User: What surface does this minibinder cover on its target, a bacterial Type I restriction enzyme R protein N-terminal domain-containing protein?

Target: MSDMEILSELILESALIPHENEYGKPIIKLQEAGVKDSVSFIRNIPSDVIVIKADKFPAPKTFFKGDNGECKRADFIIISEEKKVILYVELKAGAKDARHIIVKQLKGASCVISYCKEIGRQFWSESTFLDGYAHRYVGMVNLSVSKKPSRHKSTPLHDSPESFLKISSPHYLQFNELAAV

Starting binder: SDEDLSEEEREEKAAELRRSLMVQQDDAEEIRELSPEDGQKLVQHLAKKYGANSPHMQKLRRLAAQ

This is the structural model for those sequences.
């Protein structure tokens, strides 16, 4: 089975965000819950892309102590098998000093994917499920911070939570600028 | 000016510029692929983001025209 077929069998549709249509093309709309004006659009998306509400995965607060952020998750996970990329996206409106929180949330989303990889291995007998993907970490921050530069520095590939790509929201984004593939 | 920037700051600015040019090329290609009506709507939207008379939008319009 393809990875997208396994994901469609595994993930509840209520945990997915459907594509919207704008200018005659499919587009992804990301909105932070409870923040009306915190919206980002991603254009020029691969035809196979899915968007997962990562916060629909329940925080394991009845099992983990949580003191190190191990119960946190990001807002969205975006997967394309065609492009072999997984994007981890956190939207964070207005928060000062949010870097450390964003990093922990992105780490948590990465853990959700690691768990899904093992589920595919165990229950679909697919040892290569979600293998060989580039991992891209994105923080969409709507900060009107002071002119002092953030201590945060992203890398060209933003392939770790600590080096996440920082983008000011709202944005009208190209998929490829996030995927860096 | 770039004369007072550290090597790391210059590399960051160079990376930002490369990303911006890649996005501009992708935007131009997308505009060319859309219908004339939808392409015009996309150009109007990008003009709000970058500024209608900005150097970025001037270059984008040239790239989109082939």
């Amino acid at each position: 089975m393809s990875d997208m077929e396994i994901l469609s069998e595994l993930i509840l549709e209520s945990a997915l965000i459907p594509h919207e249509n704008e200018y005659g093309k499919p587009i992804i709309k990301l909105q932070e819950a409870g923040v009306k004006d915190s919206v980002s659009f991603i254009r020029n998306i691969p035809s196979d892309v899915i968007v997962i509400k990562a916060d629909k995965f329940p925080a394991p607060k009845t099992f983990f102590k949580g003191d190190n952020g191990e119960c946190k998750r990001a807002d969205f996970i975006i997967i394309s098998e065609e492009k072999k990329v997984i994007l981890y996206v956190e939207l964070k409106a207005g928060a000062k000093d949010a870097r450390h929180i964003i990093v922990k949330q992105l780490k948590g989303a990465s853990c959700v994917i690691s768990y899904c990889k093992e589920i595919g291995r165990q229950f679909w007998s697919e040892s290569t499920f979600l293998d060989g993907y580039a991992h891209r970490y994105v923080g969409m921050v709507n900060l009107s911070v002071s002119k002092k530069p953030s201590r945060h520095k992203s890398t060209p590939l933003h392939d770790s939570p600590e080096s996440f790509l920082k983008i000011s929201s709202p944005h009208y984004l190209q998929f490829n600028e996030l995927a860096a593939v | 000016s770039d004369e007072d920037l550290s090597e790391e700051e210059r590399e960051e600015k160079a990376a930002e510029l490369r990303r911006s040019l890649m996005v501009q090329q992708d935007d131009a290609e997308e505009i060319r692929e859309l219908s004339p009506e939808d392409g015009q709507k996309l150009v109007q939207h990008l003009a709000k983001k970058y500024g209608a008379n900005s150097p970025h939008m001037q270059k984008l319009r040239r790239l989109a025209a082939q």

Expert: Its first helix lies across the target's Lys25, Arg43, Leu165, Gln174, Asn176 and Glu177, while its second covers the target's Tyr23 and Tyr172. All structures and binding effects here are computed from modelled interfaces, not measured. Each design builds on the best so far, the parent.

User: Suppose Arg19His/Asp27His/Leu34Glu is introduced into the binder. What happens?

Expert: On the target, Arg19 touches Leu165, Asp27 pairs with Arg43 and hydrogen-bonds to Gln174, and Leu34 rests against Tyr23 and Lys25. Predicted binding weakens. No reliable pose emerges, but losing the salt bridge may contribute.

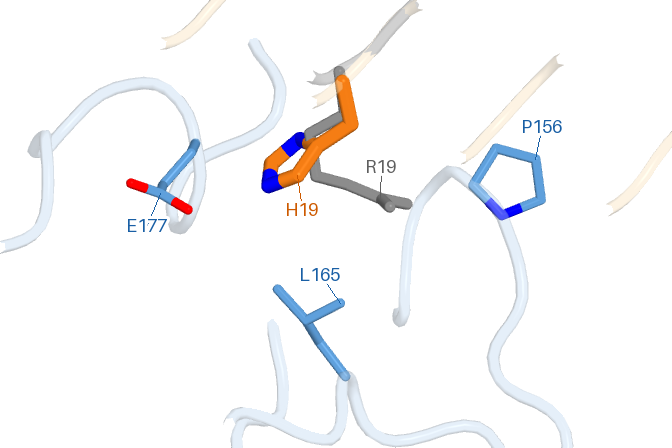
Arg19His overlaid on the parent's pose, old side chain gray and new orange, with target Pro156, Leu165 and Glu177 blue. These views use one predicted model apiece and draw its polar contacts as dashes; the text goes by what most predictions agree on, which may be fewer bonds.

User: Does His45Leu cost us any predicted binding?

Expert: His45, in helix 2, hydrogen-bonds to target Tyr23 and touches target Tyr172. Yes, predicted binding drops, plausibly because leucine cannot form that hydrogen bond.

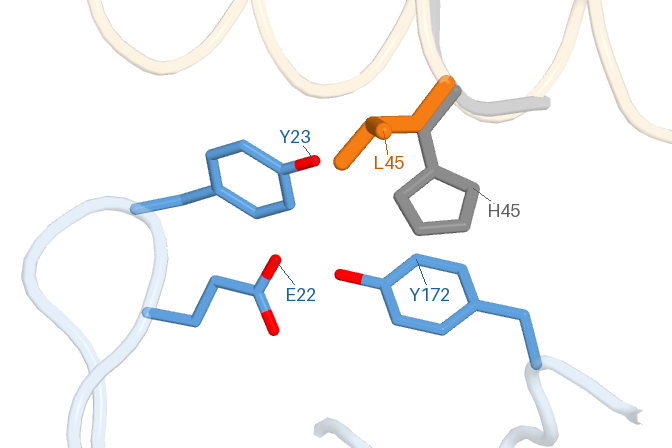
His45Leu overlaid near target Tyr23 and Tyr172.

User: Is the target predicted to be bound less tightly after Glu12Arg?

Expert: Glu12, in helix 1, just brushes target Lys153. Yes, less tightly, by prediction. Arginine may repel that lysine.

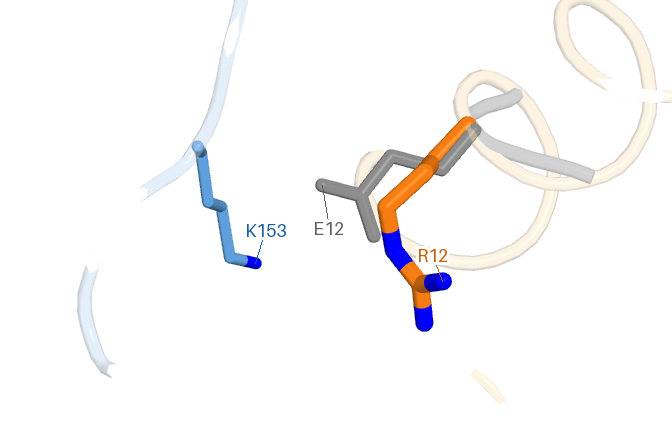
Glu12Arg overlaid near target Lys153.

User: Suppose we introduce Glu30Lys/Leu42Phe. What follows?

Expert: Glu30 forms salt bridges with the target's Lys25 and Arg43 and hydrogen-bonds to its Gln174; Leu42 touches both target tyrosines. Binding is expected to weaken. Lysine facing two positive residues is a likely cause, though the bulkier phenylalanine could also matter.

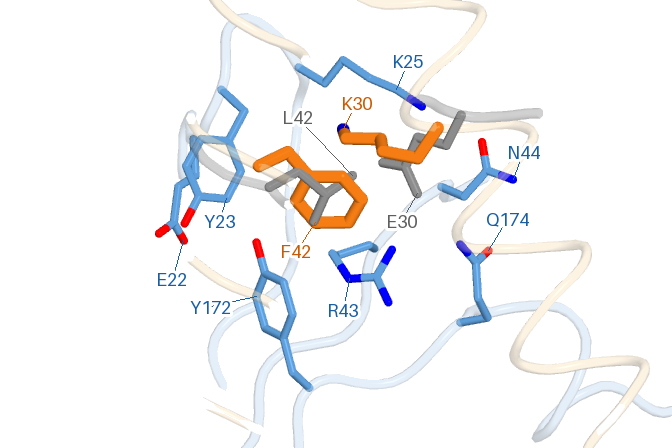
Glu30Lys/Leu42Phe overlaid near target Tyr23, Lys25, Arg43 and Tyr172.

User: Does Asp26Pro/Asp38Asn/Leu46Asn cost anything?

Expert: On the target, Asp26 touches Gln174 and hydrogen-bonds to Asn176, Asp38 meets Tyr23, and Leu46 grazes Arg43 and Tyr172. Yes, modelled binding falls. Proline may distort helix 1, but the three effects cannot be separated.

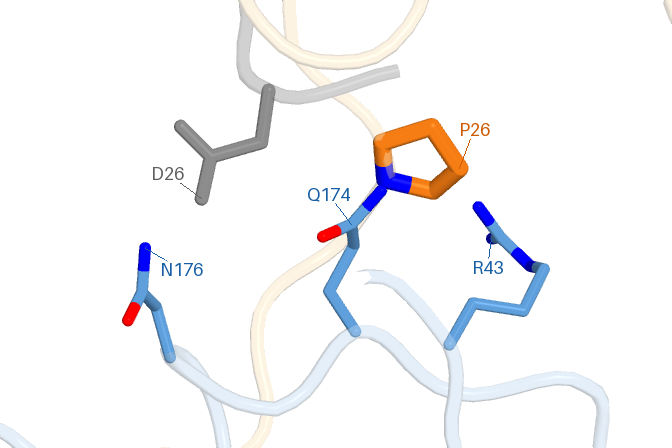
Asp26Pro overlaid near target Gln174 and Asn176.

User: Is the target expected to be held less tightly after Leu34Met?

Expert: Leu34 sits in the loop between helices 1 and 2, against target Tyr23 and Lys25. No, more tightly in the prediction, so this becomes the parent. Methionine keeps both contacts, while binder Glu8 gains a salt bridge to target Lys153, and binder Val23 and Glu30 reach target Gln174 and Asn44, respectively. Its flexible, hydrophobic chain may let helix 1 settle better.

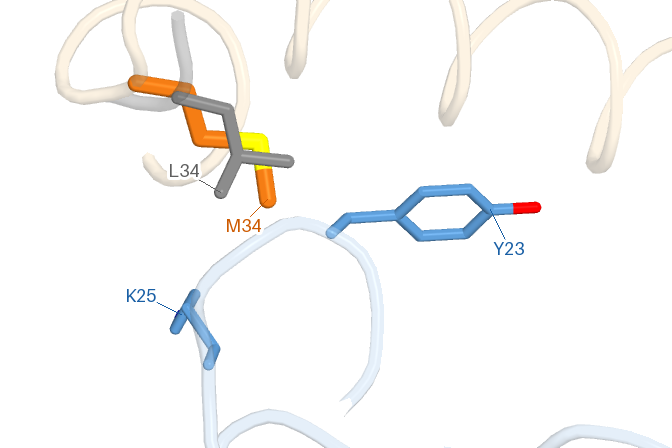
Leu34Met beside target Tyr23 and Lys25.

User: Suppose Arg18Gln/Met22Ser/Asp26Asn goes in. How does modelled binding respond?

Expert: Of these helix 1 residues, only Asp26 has steady contacts, with target Gln174 and Asn176. Predicted binding weakens greatly. Aspartate's charge may matter, but asparagine can still hydrogen-bond, so the contacts offer no clear explanation.

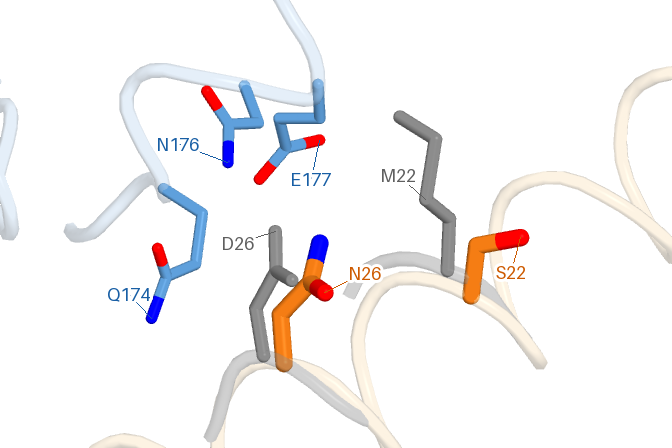
Met22Ser/Asp26Asn overlaid near target Gln174, Asn176 and Glu177.

User: Does Met22Lys/Val23Ser/Lys49Arg carry a cost?

Expert: Met22 has no stable partner, Val23 lies against target Gln174 and Glu177, and Lys49 hydrogen-bonds to target Tyr172's backbone. Yes, a large loss is predicted. Serine may sacrifice valine's packing, though no single substitution can be blamed.

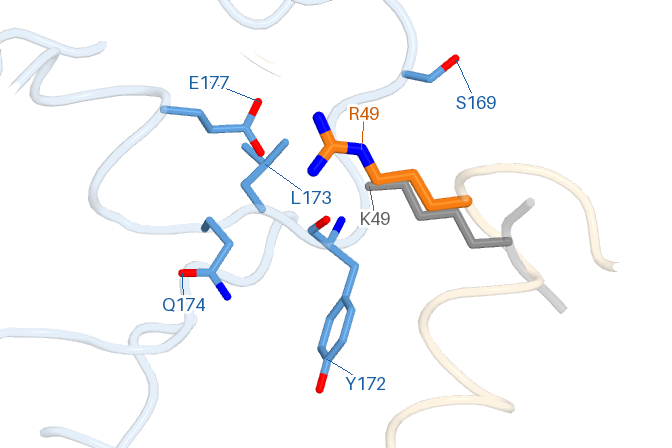
Lys49Arg overlaid near target Tyr172 and Glu177.

User: Will predicted binding be looser after Arg19Lys/Leu42Asn?

Expert: Arg19 touches target Leu165, and Leu42 both target tyrosines. Yes, much looser, as modelled. Polar asparagine probably suits those rings poorly, and the shorter lysine may add to the loss.

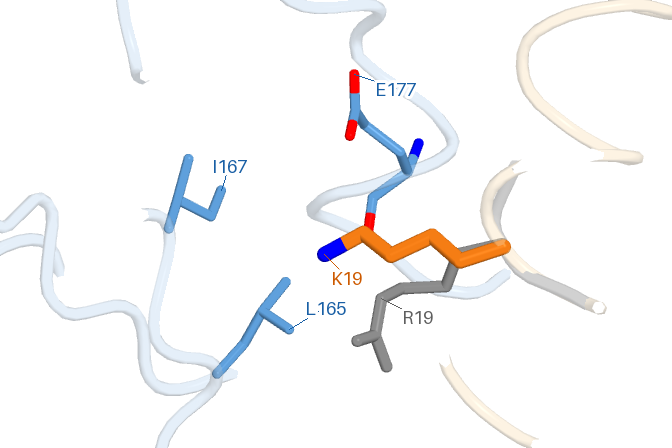
Arg19Lys overlaid near target Leu165, Ile167 and Glu177.

User: Suppose Asp38Glu is the only substitution. What happens?

Expert: Asp38, in helix 2, sits against target Tyr23. Computed binding weakens sharply. The charge is unchanged, which suggests that the extra length fits badly.

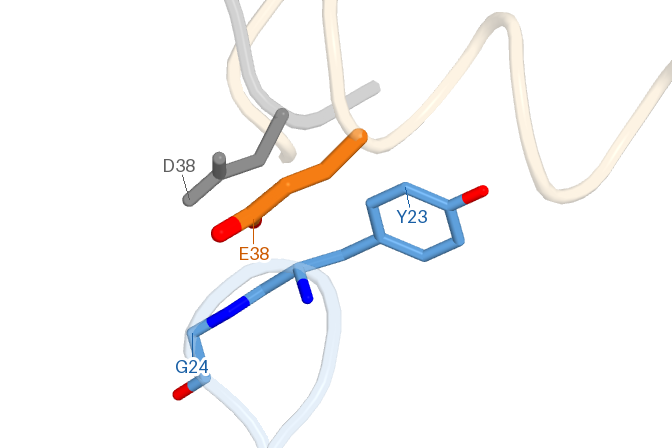
Asp38Glu overlaid near target Tyr23 and Gly24.

User: Does Glu12Ala/Asp38Glu/Leu42Arg cost us any computed binding?

Expert: On the target, Glu12 now grazes His152, Asp38 touches Tyr23, and Leu42 meets Tyr23 and Tyr172. Yes, the predicted cost is large. Asp38Glu could suffice, and arginine at 42 also puts a positive charge near target Arg43.

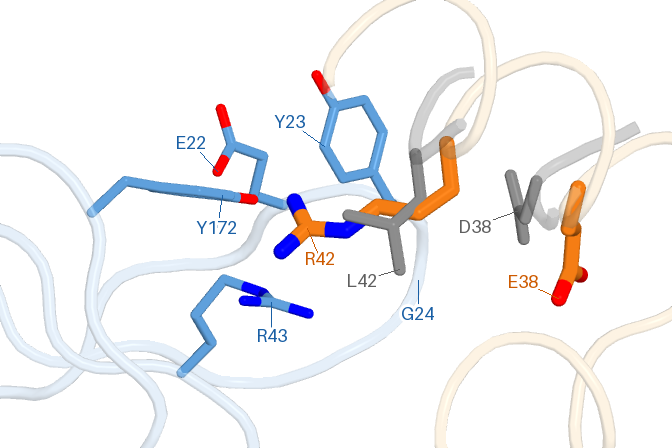
Asp38Glu/Leu42Arg overlaid near target Tyr23, Arg43 and Tyr172.

User: Is the target expected to be bound less tightly after Val23Met/His45Tyr?

Expert: Val23 contacts target Gln174 and Glu177; His45 touches both target tyrosines, hydrogen-bonding to Tyr23. Yes, far less tightly, by prediction. Either larger side chain might crowd the interface.

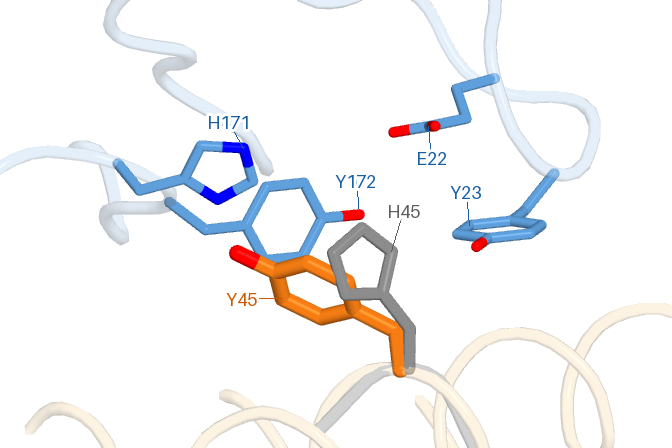
His45Tyr overlaid near target Tyr23, His171 and Tyr172.

User: Suppose Leu46Tyr is introduced. What then?

Expert: Leu46, in helix 2, rests against target Tyr172. Binding is expected to weaken greatly. There is no dependable pose, but the ring may be too bulky for this space.

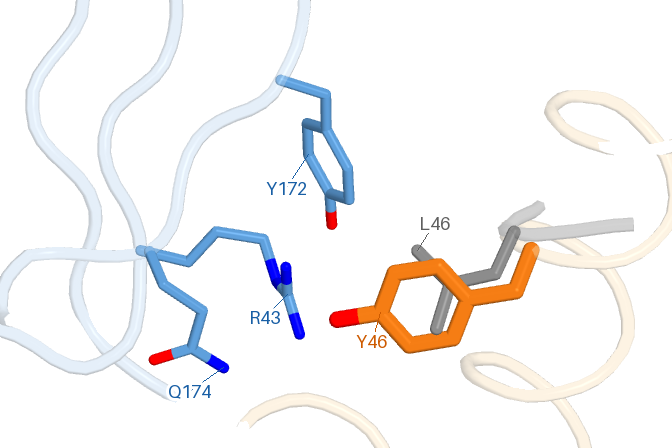
Leu46Tyr overlaid near target Arg43, Tyr172 and Gln174.

User: Does Leu21Glu/Asp38Asn cost anything?

Expert: Leu21 makes no lasting target contact, and Asp38 touches target Tyr23. No, it gains predicted binding and becomes the parent. Asn38 keeps that contact and adds a hydrogen bond to the tyrosine's backbone, perhaps because its amide can donate one where aspartate cannot. Glu21 stays off the interface but may contribute. The earlier loss involving Asp38Asn plausibly reflects its companion substitutions.

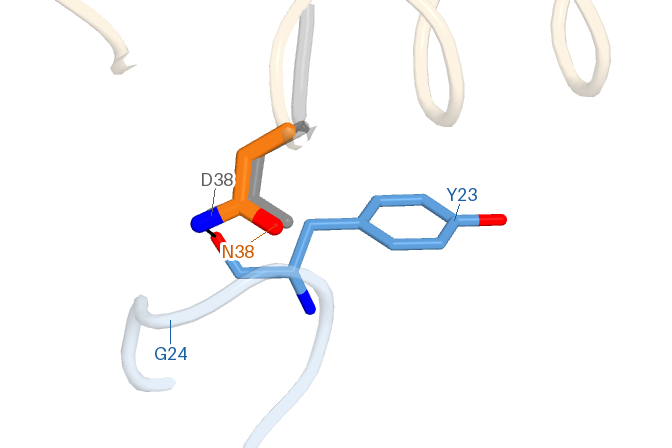
Asp38Asn beside target Tyr23 and Gly24.

User: Will modelled binding be looser after Glu12Asp/Glu30Phe?

Expert: Glu12 now lacks a steady partner, while Glu30 engages target Lys25, Arg43, Asn44 and Gln174. Yes, far looser in the prediction. Phenylalanine can supply neither Glu30's salt bridges nor its hydrogen bond, making it the likelier cause.

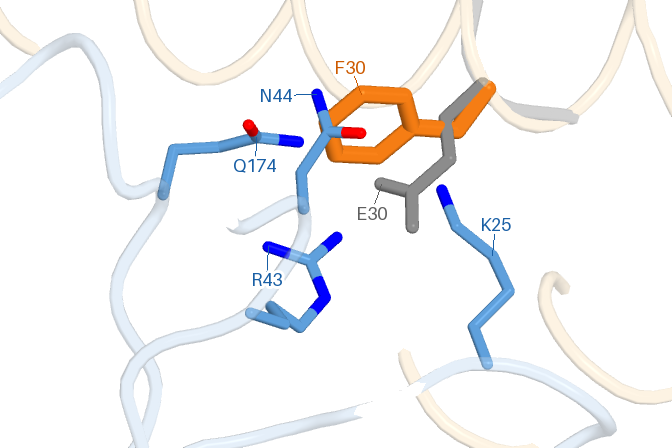
Glu30Phe overlaid near target Lys25, Arg43, Asn44 and Gln174.

User: Suppose we introduce Ser1Gly/Lys49Arg/Met57Leu. What happens?

Expert: Only Lys49 has a steady contact, its hydrogen bond to target Tyr172's backbone. Predicted binding improves, and this becomes the parent. Arg49 keeps that bond, touches target His171 and forms a salt bridge with target Glu177, though it approaches the target's like-charged Arg43. Among other shifts, binder Lys41 pairs with target Glu22, while binder Arg19 leaves target Leu165.

Arginine's reach may explain the gain, since Gly1 and Leu57 make no regular contact. However, Lys49Arg is never tried alone and also appears in a design with a large predicted loss.

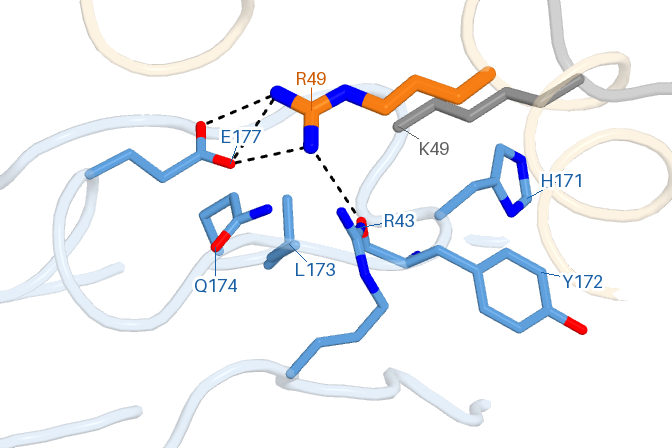
Lys49Arg beside target Arg43, His171, Tyr172 and Glu177.

User: Does Leu46Ala cost us anything?

Expert: Leu46 now only skims target Arg43 and Tyr172. Yes, predicted binding drops, so the parent stays. Binder Ala46 and Leu42 both touch target Tyr172, but binder Asp27 and Lys41 lose their salt bridges to target Arg43 and Glu22. Leucine's bulk may keep the helices positioned for those pairs.

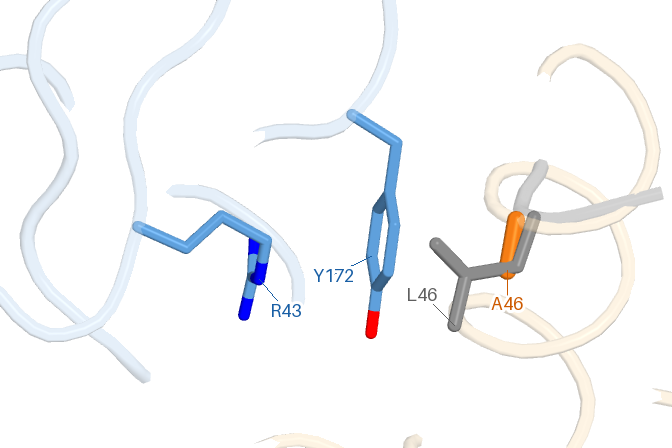
Leu46Ala beside target Arg43 and Tyr172.

User: Which design is best overall?

Expert: The one carrying Ser1Gly/Leu21Glu/Leu34Met/Asp38Asn/Lys49Arg/Met57Leu. It is predicted to bind far better than the start, with a confidently modelled interface.

Final binder: GDEDLSEEEREEKAAELRRSEMVQQDDAEEIREMSPENGQKLVQHLAKRYGANSPHLQKLRRLAAQ

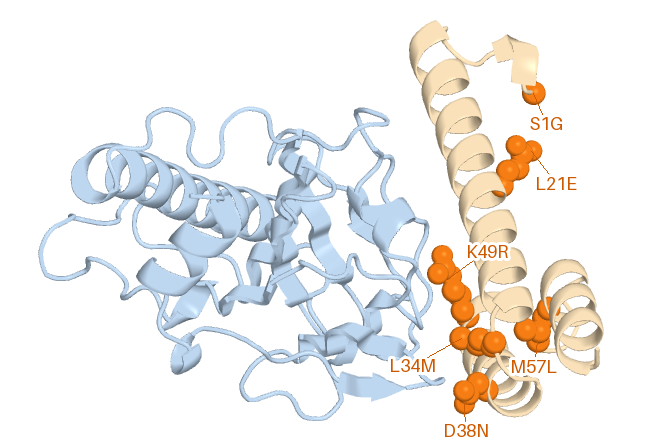
The final complex, with the target pale blue, the binder pale orange and side chains that differ from the start as orange spheres.

User: What does this target want from a binder?

Expert: In helix 1, the predictions favor acidic side chains: Asp27 and Glu30 facing the target's patch of Lys25, Arg43 and Gln174, and Asp26 by its Asn176, although these positions are only changed in combinations. Around the target's Tyr23 and Tyr172, they favor flexible methionine at binder position 34, a short amide at 38, leucines at 42 and 46, and hydrogen-bonding histidine at 45. Arginine at 49 can reach target Glu177.

They disfavor arginine at 12, glutamate at 38, leucine at 45, and either tyrosine or alanine at 46. Less certainly, they argue against removing the helix 1 interface acids, replacing Val23, or making position 42 polar or bulkier.